Designing a minibinder against a morphogenetic protein from Burkholderiales

Target sequence: MKERPILFSAPMVRALLAGSKTQTRRPLKPQPAPNHPHDGGTKWVLKDGLHVPVGSVGHLSVREKQGLRCPYGQPGDRLWVREAWRTVAEADALPPRDLNEAHRIWNEADAPHQPGAGKLRPGMFMPRWASRITLEITAVRVERLQDISREDAMAEGIVIQPDGGYGLADTTHYHATDPRQSYFSLWEAINGPGSVEANPWVWAVTFPAVGPGHG

Starting binder sequence: MKTKRIVIYLPSKDVLDEISEAIEEEPVLYDLEFTSEEGEDNVRLIVDVPESEAESYFNYLKEFKEEMEAFAREYHGLSEEDAKISFEIE

All structures and outcomes here came from computational prediction and evaluation of the interface, not from measurement.

1. The first trial combined A22K and V28A in the starting binder, the initial template. Binder A22, in helix 1, lay against target M124 and F125, and binder loop residue V28 touched target P71. Against the template, the pair likely lost on binding. The variant could not be placed reliably. A long, charged lysine may have suited the nonpolar patch poorly, though the shortened loop side chain could also have mattered.

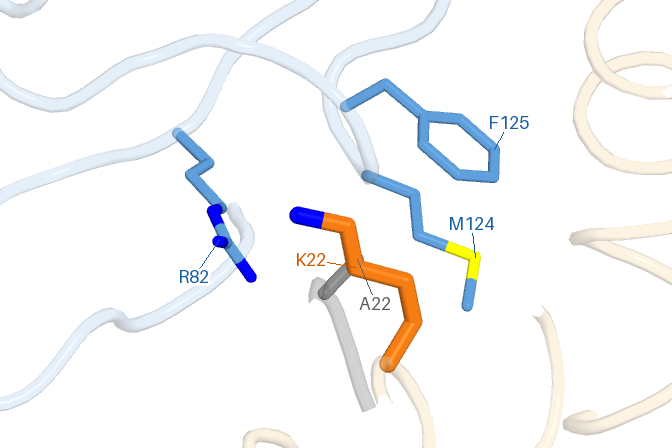
A22K near target R82, M124 and F125, with the old side chain gray, the new one orange and target residues blue. In every panel, a dashed line is a polar contact in that particular model; some don't hold up in repeat predictions, and the text doesn't count them.

2. E63W and Y75S both altered helix 2. Binder E63 formed a salt bridge with target K29, while binder Y75 touched target L94, P95 and R121 and hydrogen-bonded to that arginine. The variant was predicted to be a worse binder than the template. Its position was uncertain. Tryptophan cannot form a salt bridge and serine lacks tyrosine's reach, so either replacement could have been responsible.

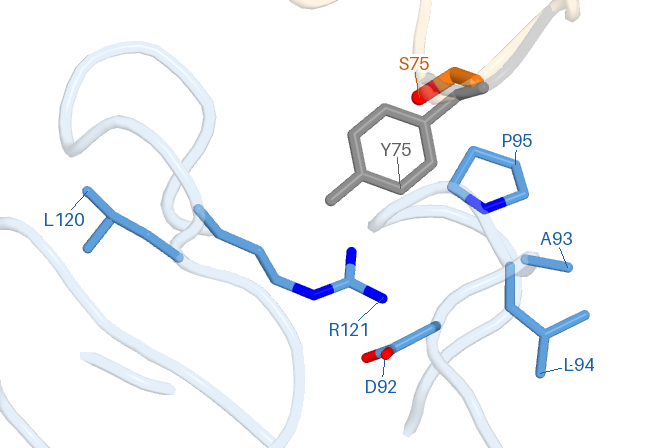
Y75S, overlaid on the template's pose, near target L94, P95 and R121.

3. P50K, F71V and H76F came together. In helix 2, binder F71 rested on target P96 and F125, whereas binder H76, like P50 in strand 3, had no consistent partner. Applied to the template, the replacements favored predicted binding and were carried forward. Binder V71 kept target F125, binder F76 reached target P95, and binder Y75 gained target P96. Binder A22 and E67 lost target M124, and binder E18 packed less against target R97. Better packing around the prolines may have outweighed these losses and the new proximity of binder K50 to the like-charged target R63.

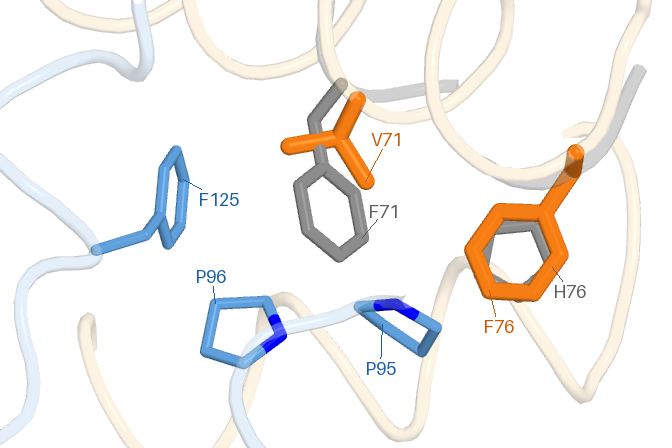
F71V and H76F beside target P95, P96 and F125.

4. P27E was paired with E63D. Binder loop residue P27 nestled among target R4, P5, P71 and Y72, and binder E63 paired with target K29. The model said the pair greatly weakened the interface. No dependable arrangement emerged. Glutamate may have lacked the rigidity and compact fit of proline, or aspartate may have fallen short of the lysine.

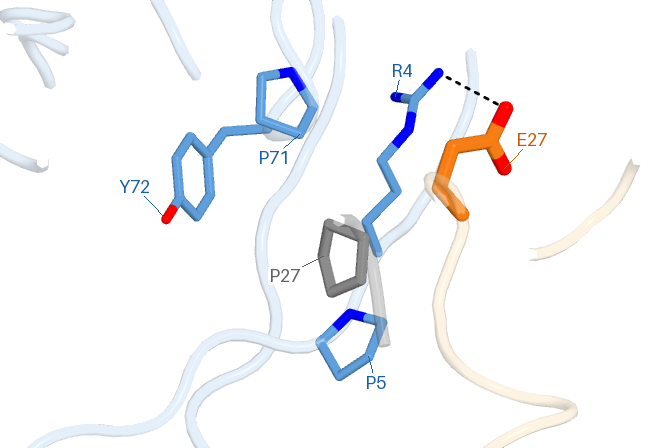
P27E among target R4, P5, P71 and Y72.

5. This trial introduced I19M and P27L. Binder I19, in helix 1, leaned on target F125, and binder P27 occupied the site around target P5, P71 and Y72. The prediction made the combination a clear loser, by a wide margin. The binding geometry was unresolved. Both new side chains were hydrophobic, which suggested that shape or backbone restraint mattered at one or both positions.

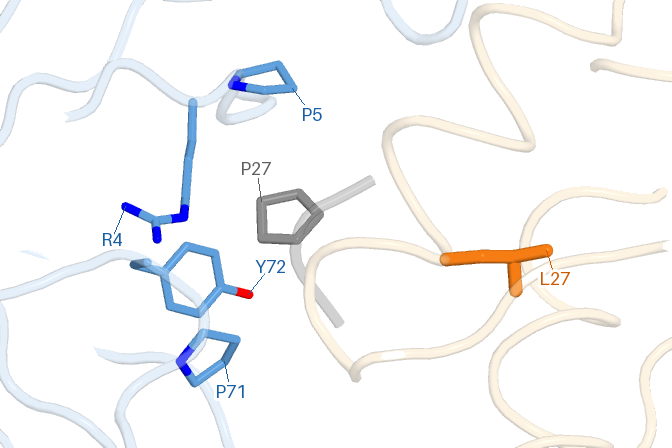
P27L, overlaid on the template's pose, among target R4, P5, P71 and Y72.

6. The replacements were E18V, P27H and E67K. Binder E18, in helix 1, touched target P95 and P96 and formed a salt bridge with target R97. Binder P27 sat by target P5, P71 and Y72, and binder E67, in helix 2, met target P122. Against the template, the set likely lost heavily on binding. No trustworthy complex was obtained. Losing the proline was again a suspect, as was adding positive charge near a target surface rich in basic residues.

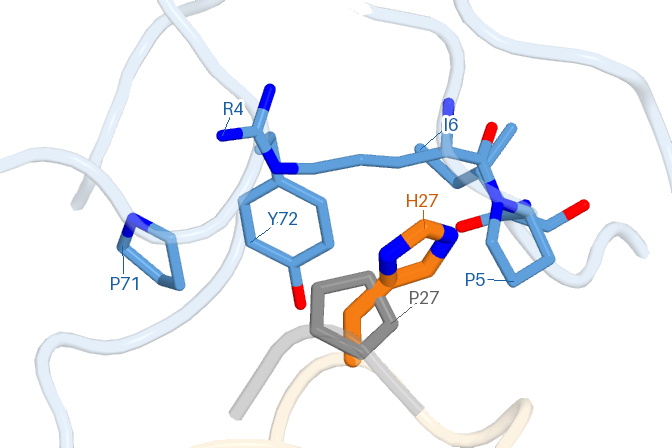
P27H, overlaid on the template's pose, near target R4, P5, P71 and Y72.

7. Y60L, F64M and Y75V exchanged aromatic residues along helix 2. Binder Y60 lay against target K29, binder F64 against target M124, and binder Y75 against target P95, P96 and R121, with its hydrogen bond to the last. The variant was predicted to be a far worse binder. Its placement remained doubtful. The aliphatic side chains probably could not reproduce the broad ring surfaces, although no single replacement could be blamed.

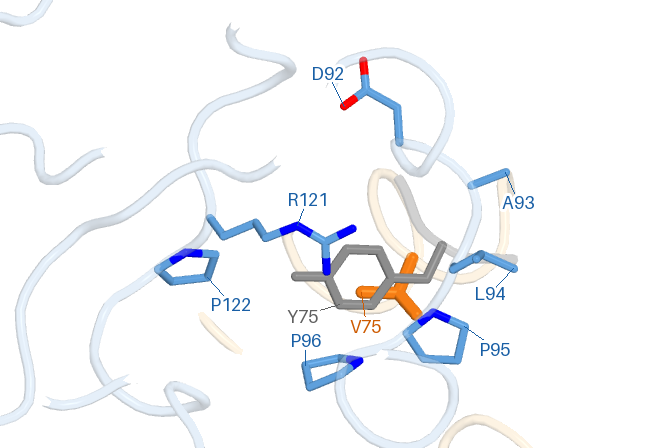
Y75V, overlaid on the template's pose, near target P95, P96 and R121.

8. S20R in helix 1 accompanied F58I in helix 2. Neither original residue contacted the target consistently. Applied to the template, the pair favored computed binding, and this variant became the template. The new side chains also lacked steady partners, although binder Y75 regained target L94. The contacts did little to explain the gain, which may have been indirect.

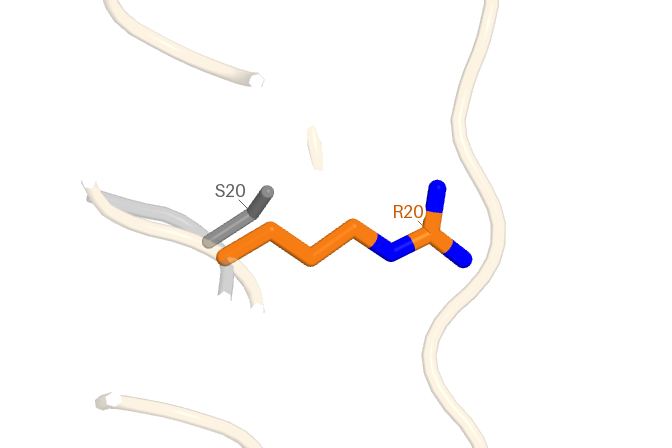
S20R, with no target residue close enough to be drawn.

9. E67D was tested alone. Binder E67 in helix 2 now touched target P122 and F125. The model said the replacement strengthened the interface, and it was retained. Binder D67 kept both partners, and neighboring binder M68 gained target F125. Because the charge was unchanged, the benefit probably came from a shorter side chain letting the helix settle against this target loop.

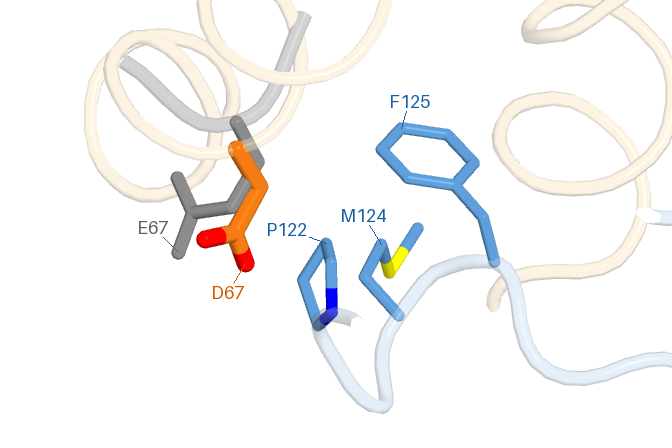
E67D beside target P122, M124 and F125.

10. E18D was combined with D67N. Binder E18 touched target P95 and P96 and paired with target R97, while binder D67 met target P122 and F125. By prediction, the pair was a heavy loser for binding. The model found no convincing orientation. Aspartate may have offered too little reach and surface toward the prolines, or binder position 67 may have needed its negative charge.

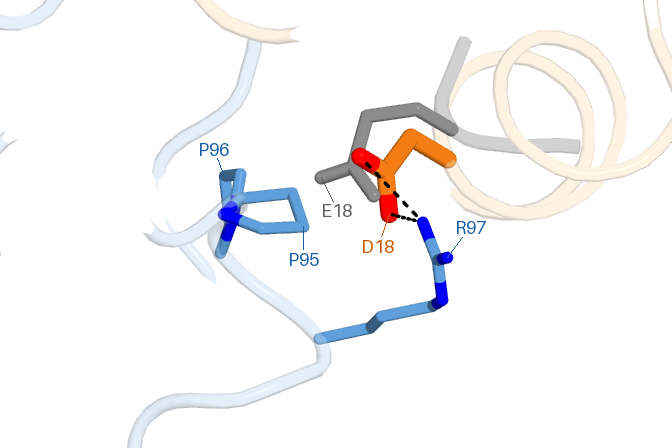
E18D near target P95, P96 and R97.

11. E18F came with N59E. Binder E18 still lay on target P95 and P96 and bridged to target R97, whereas binder N59, in helix 2, had no regular partner. Against the template, the pair likely won on binding, and both were carried forward. Binder F18 settled against target P96 and F125, while binder E59 made no steady contact. Binder V71 gained target P122, but binder Y75 lost target L94 and binder F76 lost target P95. Aromatic packing plausibly repaid the lost salt bridge, though the two replacements were not separated.

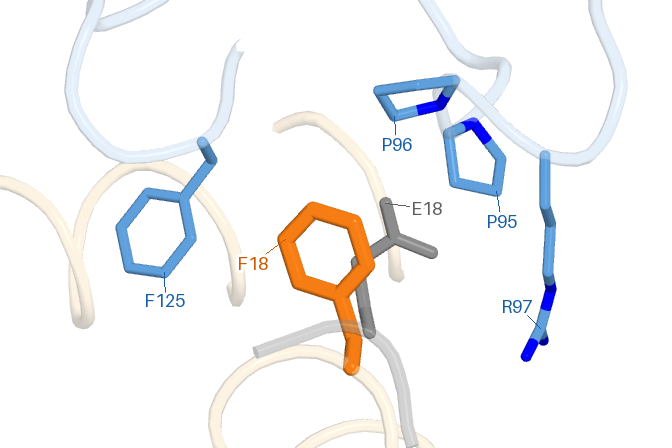
E18F near target P95, P96, R97 and F125.

12. This trial joined E26Q, S56A and Y75V. Binder loop residue E26 grazed target Y72, R82 and M124. In helix 2, binder S56 touched target P30, and binder Y75 covered target P95 and P96 and hydrogen-bonded to target R121. The variant was predicted to bind much worse than the template. Binder Q26 met target M124 and binder A56 kept target P30, but binder V75 retained only target P95, and binder M68 lost target F125. Binder V28, Y30 and E53 gained target P71, R4 and R63, respectively, the last through a salt bridge. These gains apparently could not offset the losses, most plausibly the tyrosine's ring and hydrogen bond.

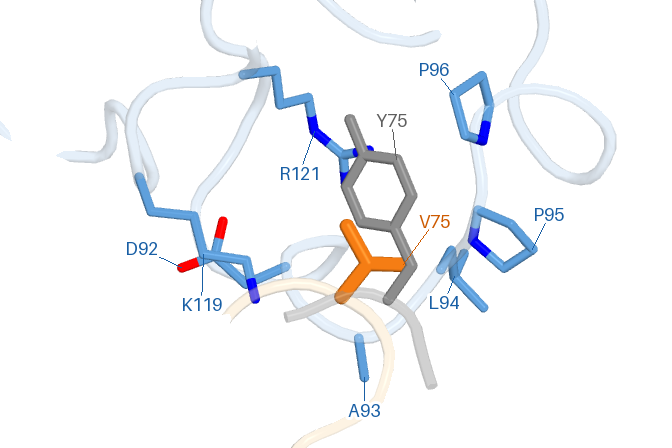
Y75V near target P95, P96 and R121.

13. A22W was paired with F64V. Binder A22 touched target F125, and binder F64 touched target M124. Applied to the template, the replacements strongly disfavored predicted binding. The complex was poorly defined. Tryptophan may have crowded a space suited to alanine, while valine may have left the methionine uncovered.

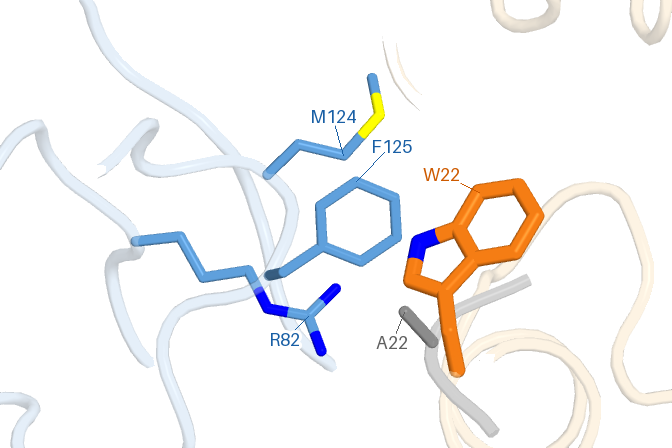
A22W beside target R82, M124 and F125.

14. The next replacements were E25D and E63W. Binder E25, in helix 1, touched target P5 and formed a salt bridge with target R82, and binder E63 formed one with target K29. The model said the pair severely weakened the interface. It gave no reliable placement. Shortening one acidic side chain and removing the other probably compromised the charge pairing.

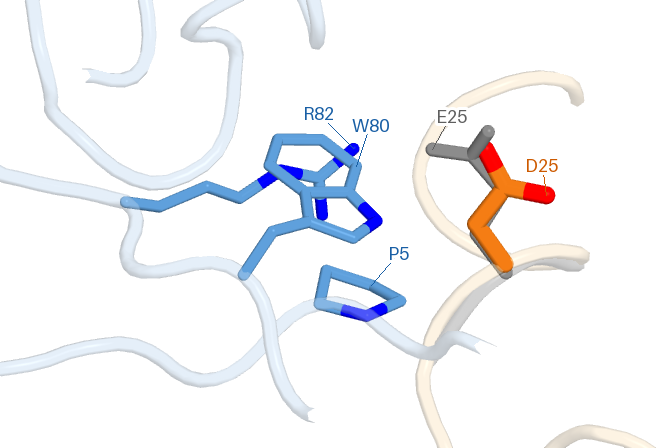
E25D near target P5, W80 and R82.

15. I19F was combined with D67E. Binder I19 leaned on target F125, and binder D67 met target P122 and F125. The prediction made this pair a loser by a large margin. How it would sit on the target was unclear. Restoring glutamate undid the replacement favored in trial 9, and a bulkier residue at binder position 19 may have added crowding around target F125.

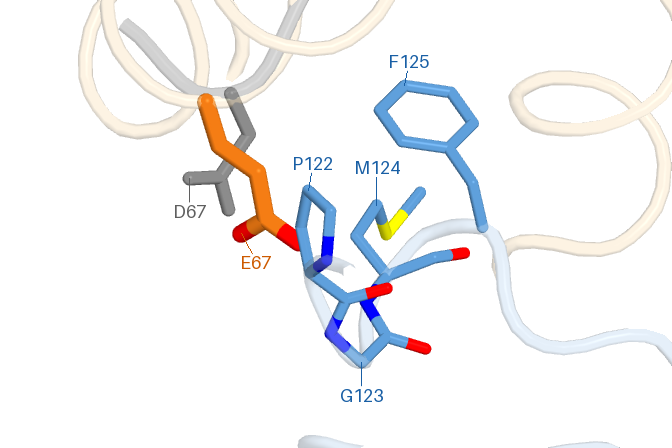
D67E, overlaid on the template's pose, beside target P122, M124 and F125.

The best design overall came from trial 11 and carried E18F, S20R, P50K, F58I, N59E, E67D, F71V and H76F. It was predicted to bind far better than the starting design, with a confidently modelled interface.

Final binder sequence: MKTKRIVIYLPSKDVLDFIREAIEEEPVLYDLEFTSEEGEDNVRLIVDVKESEAESYIEYLKEFKEDMEAVAREYFGLSEEDAKISFEIE

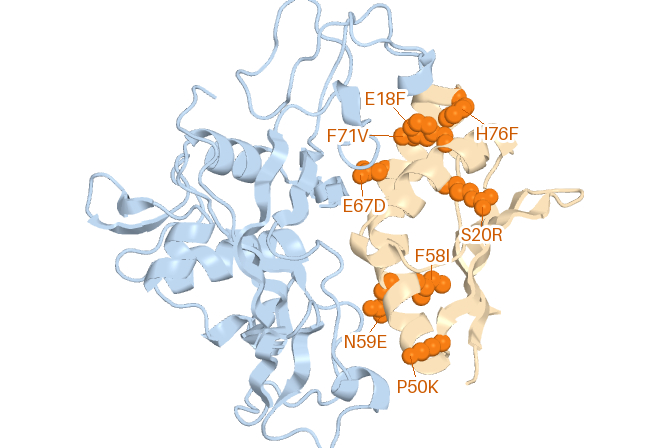
The final complex, with the target pale blue, the binder pale orange and side chains that differ from the start as orange spheres.

The predictions favored close, largely nonpolar packing around target P122, M124 and F125. The binder supplied aromatic F18 and F64, aliphatic I19, M68 and V71, small A22 and short, acidic D67. They also favored keeping binder P27 against target P5, P71 and Y72, binder Y60 along target K29, and binder Y75 over target P95 and P96 with its hydrogen bond to target R121. Binder E25, E63 and E74 provided acidic partners for target R82, K29 and K119, respectively, whereas the salt bridge to target R97 was dispensable.

The predictions argued against replacing binder P27 or Y75, enlarging binder A22, altering binder I19, removing the ring of binder F64, or shortening or neutralizing binder E25 and E63. These cautions all came from combined replacements, so the best-isolated preference was aspartate over glutamate at binder position 67.